# Side-chain changes in a minibinder modelled against ZapB

The target is the cell division protein ZapB from an unclassified Gemmatimonadota bacterium, possibly a single domain of it. The site is helical and mixes aliphatic side chains with charged ones.

Target sequence: MAYDGDRLPPPSDARDAIDQLETILREVAEELAGWRSRAQKAESELKSRGAPVKNTELESENKSLRQRVEGARTRVHDLMQRLSFLEEQARDNGGHK

The binder is a 63-residue miniprotein with three helices.

Starting sequence: SEEEEEIRRQMEALAKRLRKLPKPERRRALKVILKFFLEAIDRGEDSPEAIDIRLDGIEEVIP

Predicted starting complex, target first:
């Protein structure tokens, strides 16, 4: 079974997978847009209540939220690195045959 | 909680579609989805709880 060195990559389902990917990404984008609208509406309602000048509690909550967001950003980067590592392993395995 | 439950439902539906992809394409799709999440995080569009639920769902389908 030493048929490697072939000129032709195997036919793949990559075309169908790309089509499915585009559909999935469109659905994700639509969901994110809906969440954005809901969050903006809630924030606007808080503002129109005539927010007080004293923001000590709000500043503490803001700092806590920023720290949680930074943690989420780090988690995203870790997952992306893990995916890149898995891609590299899959490529090495297929490239040696 | 209704919001969190809806996000879980959305992530389960997304996972079903991602599992139909071959592994190389699934990894590519997951990287793109993570970039979308990163942009939403940078704009402050999601709560930390929503972000955690989404990332949990992504992790379950990493091939």

All structures and binding outcomes here come from computation, and none is measured. Each variant is compared with the working design, the best so far. This is initially the starting sequence, which has no reliable placement on the target.

## Glutamate in place of Pro24

Glutamate in place of Pro24, in the binder's second helix, is expected to hurt binding. Neither version docks reliably, so contacts cannot explain the loss. The change is dropped.

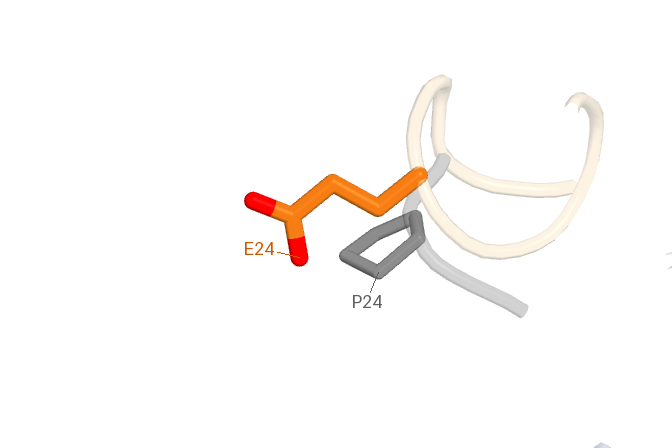
Glutamate in place of binder Pro24, with the old side chain gray, the new one orange and no target residue (blue in the close-ups) near enough to draw. These views use one predicted model apiece and draw its polar contacts as dashes; some don't hold up in repeat predictions, and the text doesn't count them.

## Arginine in place of Ile62

Computed binding goes down with arginine in place of Ile62, in the binder's final loop. The side chain goes from hydrophobic to charged, but neither has a dependable partner. Isoleucine stays.

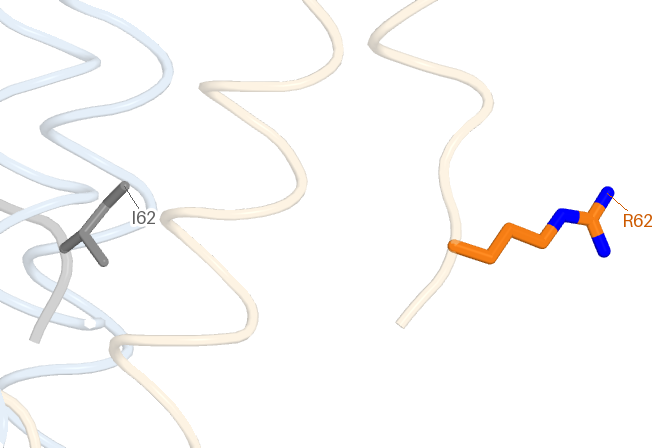
Arginine in place of binder Ile62, with the old binder overlaid on the new pose and no target residue within drawing range.

## Tryptophan in place of Leu38, leucine in place of Pro48

Tryptophan in place of Leu38 (second helix) and leucine in place of Pro48 (third helix) together leave predicted binding about level. The binder's position remains uncertain despite the added hydrophobic surface, and neither change is kept.

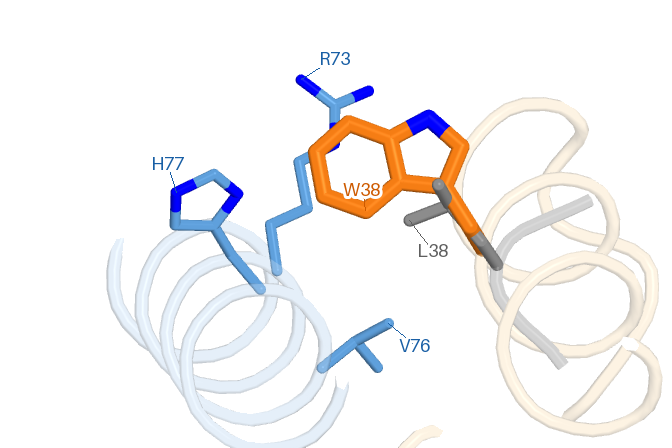
Tryptophan in place of binder Leu38, beside target Arg73, Val76 and His77.

## Isoleucine in place of Val32

Isoleucine in place of Val32, in the second helix, makes little computed difference. The slightly larger side chain rests against target Leu25, where valine had no trustworthy placement. This hydrophobic pairing brings no clear gain, so valine remains.

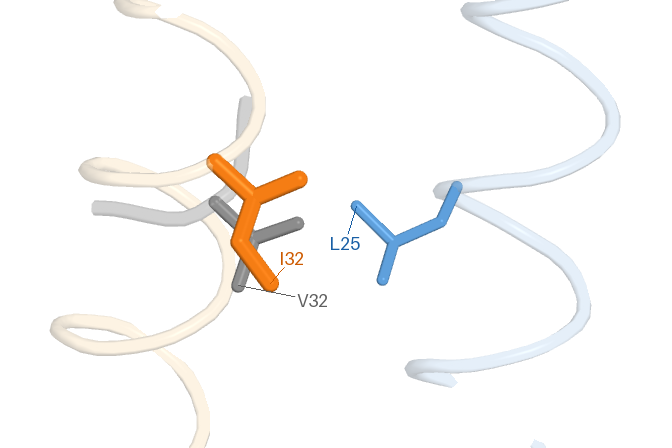
Isoleucine in place of binder Val32, beside target Leu25.

## Methionine in place of Ala40, proline in place of Leu55

Methionine in place of Ala40 (second helix) with proline in place of Leu55 (third helix) lowers computed binding. Docking stays unresolved. Proline lacks the backbone hydrogen a helix needs and may distort the fold, but neither change is isolated. Both are discarded.

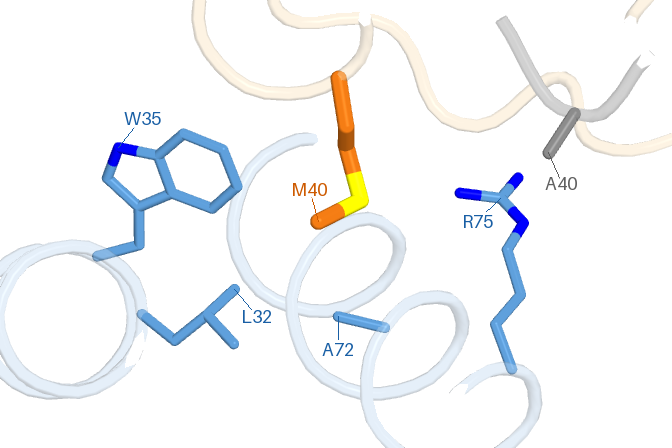
Methionine in place of binder Ala40, near target Leu32, Trp35, Ala72 and Arg75, with the old binder overlaid on the new pose.

## Proline in place of Ile41

Proline in place of Ile41 is expected to hurt. With no reliable contacts before or after, a disturbance of the binder's second helix is only a plausible explanation. Isoleucine is retained.

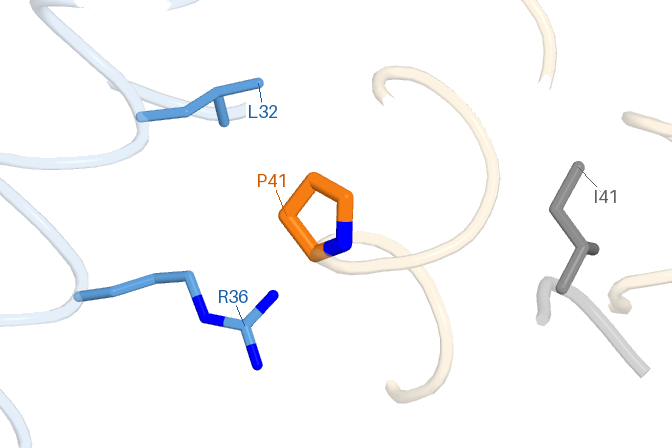
Proline in place of binder Ile41, near target Leu32 and Arg36, with the old binder overlaid on the new pose.

## Tryptophan in place of Ile62

With tryptophan in place of Ile62, predicted binding holds roughly steady. The placement is still doubtful, though this loop position may tolerate hydrophobic bulk better than arginine's charge. The change is not adopted.

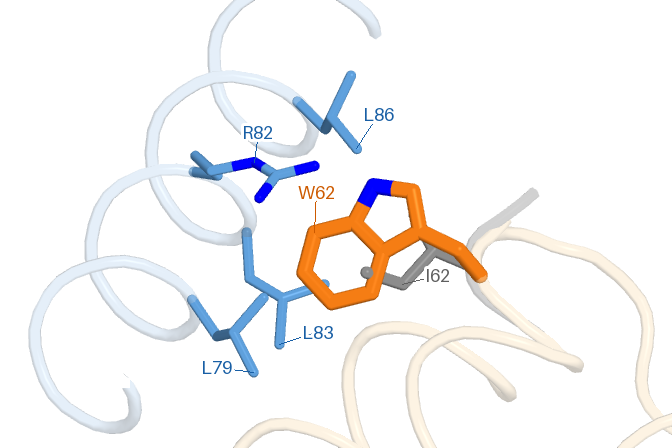
Tryptophan in place of binder Ile62, near target Leu79, Arg82, Leu83 and Leu86.

## Phenylalanine in place of Arg43, leucine in place of Asp52

Computed binding goes down with phenylalanine in place of Arg43 (second helix) and leucine in place of Asp52 (third helix). Both trade charge for hydrophobic surface, and no settled interface shows which is responsible. The pair is dropped.

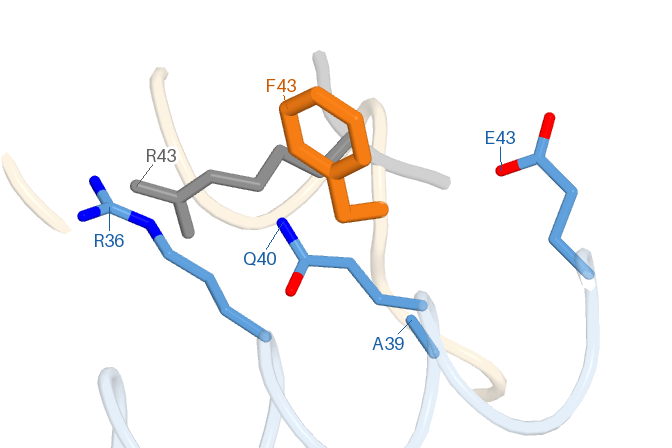
Phenylalanine in place of binder Arg43, near target Arg36, Ala39, Gln40 and Glu43, with the old binder overlaid on the new pose.

## Leucine in place of Pro24

Leucine in place of Pro24 weakens predicted binding. Contacts again offer no explanation. Since charged and hydrophobic replacements both lose ground, proline's rigid backbone may suit the start of the second helix, and it stays.

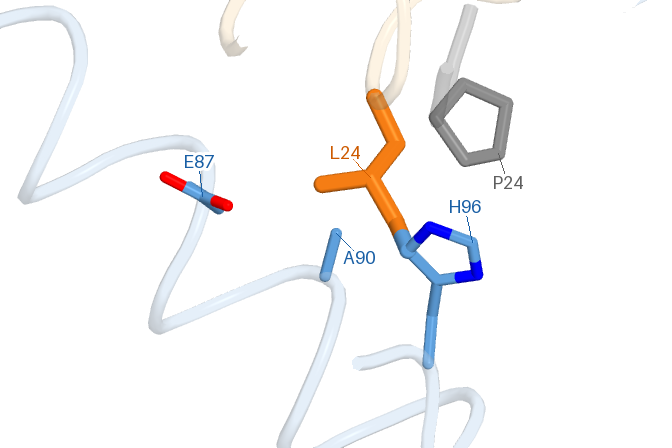
Leucine in place of binder Pro24, near target Glu87, Ala90 and His96.

## Tryptophan in place of Leu38, methionine in place of Asp46

Tryptophan in place of Leu38, paired with methionine in place of loop residue Asp46, is expected neither to help nor to hurt. Both positions previously lacked dependable contacts. The tryptophan now lies against target Arg73 and Val76, and the methionine against target Trp35. This packing yields no net advantage and is not carried forward.

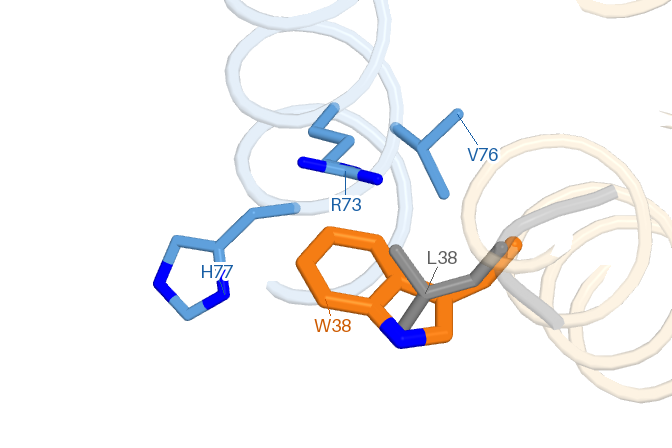
Tryptophan in place of binder Leu38, shown with target Arg73, Val76 and His77.

## Leucine in place of Glu59

Leucine in place of Glu59, in the third helix, sends computed binding down. A negative charge is lost, but uncertain docking leaves its role unclear. The working design keeps glutamate.

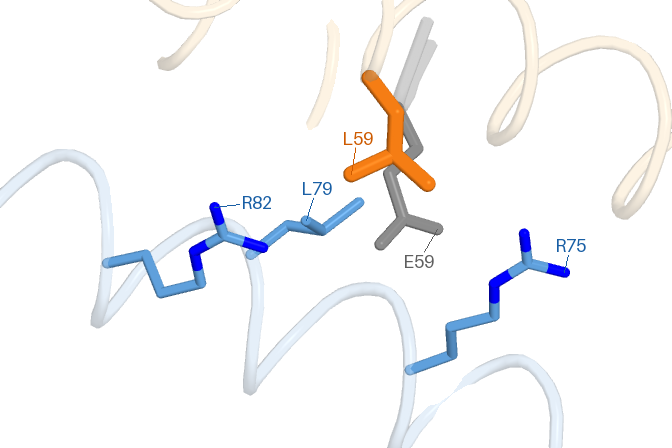
Leucine in place of binder Glu59, near target Arg75, Leu79 and Arg82.

## Methionine in place of Phe37, tyrosine in place of Glu59

Methionine in place of Phe37 (second helix) together with tyrosine in place of Glu59 is expected to hurt. No reliable pose emerges. Both variants that neutralize position 59 fare worse, suggesting that the acid matters, although losing the phenylalanine ring could contribute here. Neither change is kept.

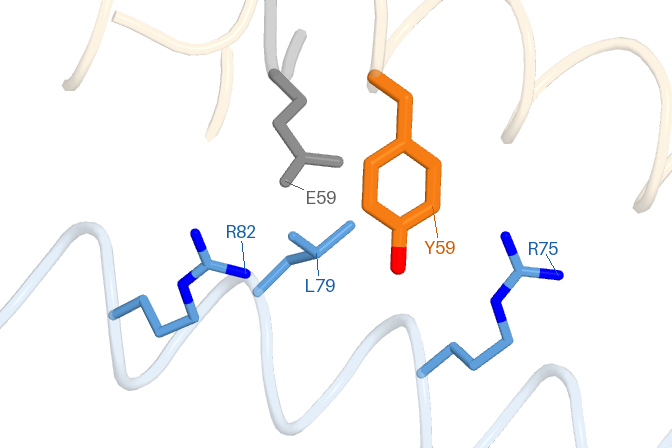
Tyrosine in place of binder Glu59, near target Arg75, Leu79 and Arg82.

## Arginine in place of Ala13, tyrosine in place of Arg27

Computed binding goes up sharply with arginine in place of Ala13 (first helix) and tyrosine in place of Arg27 (second helix). Neither old residue had a reliable placement. Tyr27 now packs against target Leu83, Leu86 and Glu87, while Arg13 finds no consistent partner. An aromatic ring probably covers those leucines better than a charged group would, but tyrosine is not tested alone, so the gain belongs to the pair. Both changes enter the working design.

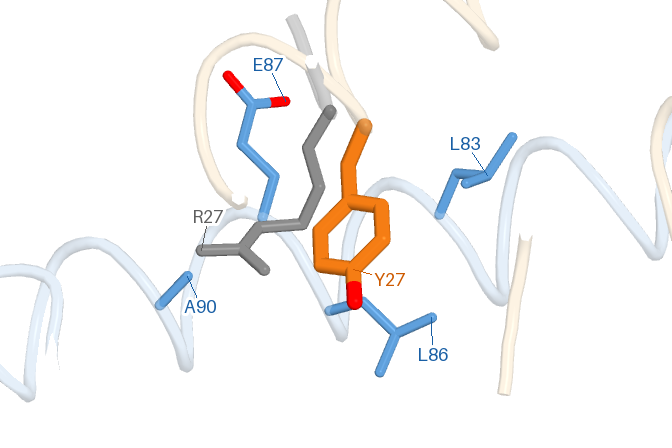
Tyrosine in place of binder Arg27, beside target Leu83, Leu86, Glu87 and Ala90.

## Valine in place of Leu18

Valine in place of Leu18, in the first helix, is expected to hurt greatly. Leucine only grazes target Ile24, yet with valine the binder no longer docks reliably. So light a contact hardly explains the loss; shorter, branched valine may also weaken the helix or its internal packing. Leucine stays.

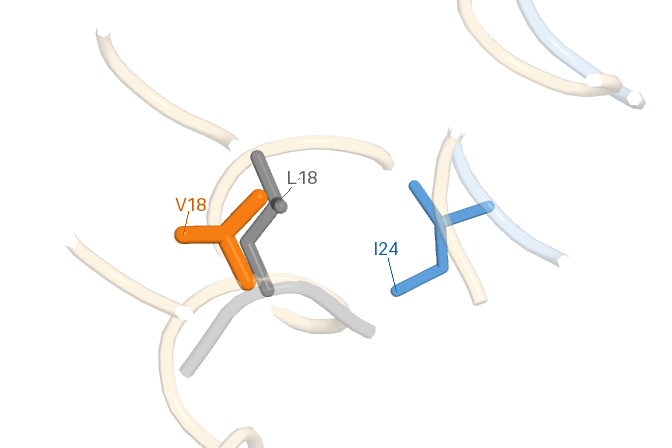
Valine in place of binder Leu18, near target Ile24, with the variant overlaid on the earlier design's pose.

## Glycine in place of Ala29

Glycine in place of Ala29, in the second helix, raises computed binding by a large margin. Alanine packs against target Leu21, whereas glycine just brushes target Leu21 and Leu25. Elsewhere, binder Gln10 gains a hydrogen bond to target Trp35, and binder Lys31 gains packing on target Met80. Glycine usually destabilizes helices, but removing the methyl group may let the two proteins settle closer. The change joins the working design.

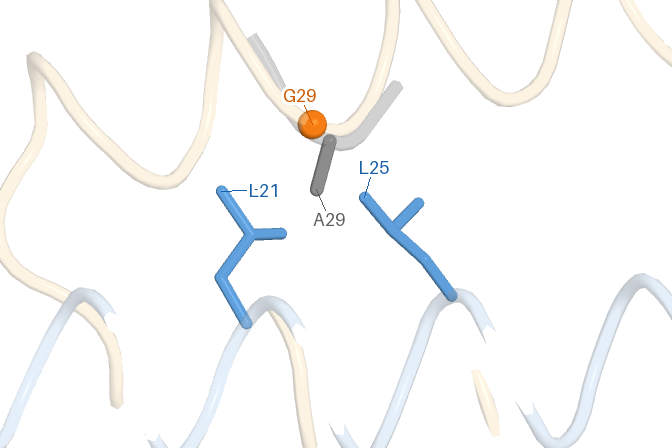
Glycine in place of binder Ala29, beside target Leu21 and Leu25.

## Histidine in place of Lys31

Predicted binding drops steeply with histidine in place of Lys31, in the second helix. Lysine lies along target Met80, Leu83 and Ser84, hydrogen-bonds to that serine and forms a salt bridge with target Glu87. With histidine, no dependable pose survives. Its shorter, mostly neutral side chain probably cannot supply both the reach and the charge, and lysine is retained.

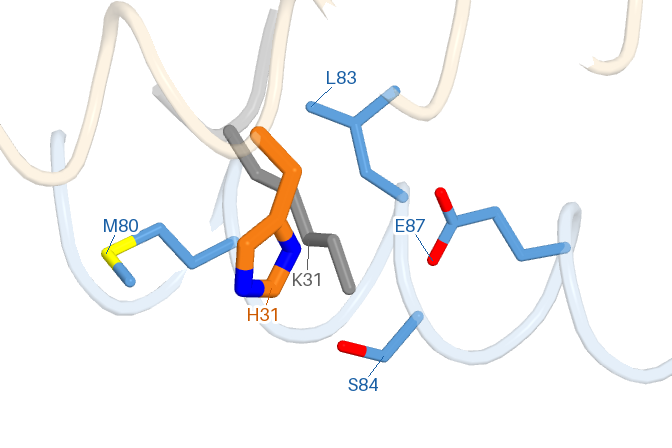
Histidine in place of binder Lys31, near target Met80, Leu83, Ser84 and Glu87.

## The resulting design

The best design carries arginine in place of Ala13, tyrosine in place of Arg27 and glycine in place of Ala29. Its computed binding is far above the start, and its interface is modelled with confidence.

Final sequence: SEEEEEIRRQMERLAKRLRKLPKPERYRGLKVILKFFLEAIDRGEDSPEAIDIRLDGIEEVIP

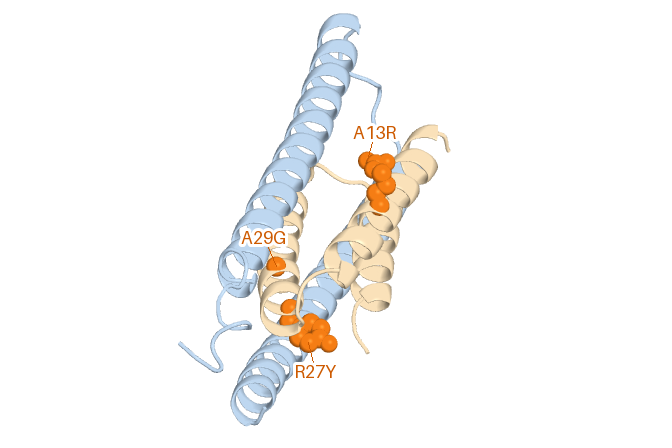
The final complex, with the target pale blue, the binder pale orange and the side chains that differ from the start as orange spheres.

## What the predictions favor

The binder's second helix carries the center of the modelled interface. The predictions favor glycine at 29 facing target Leu21 and Leu25, a long, positive side chain at 31 reaching target Glu87, and tyrosine at 27 over target Leu83 and Leu86. The tyrosine's support is shared with binder Arg13, which forms a salt bridge with target Glu31 in the final model. Binder Leu18 covers target Ile24.

The final model also suggests matching hydrophobic patches with hydrophobic side chains and arginines with acids, though most of these pairings are not individually tested. Binder Ile33, Phe36 and Phe37 cover target Leu25, Val28 and Leu32, while binder Leu34 meets target Val76, Leu79 and Met80. Binder Asp42 pairs with target Arg73, binder Glu49 and Asp52 with target Arg68, and binder Asp56 and Glu59 with target Arg75; Glu59 also reaches target Arg82.

The binder changes most clearly disfavored are valine at 18 and histidine at 31. On weaker evidence, from designs that never dock reliably, the predictions also argue against replacing Pro24, neutralizing Glu59, placing arginine at 62 or putting proline inside a helix.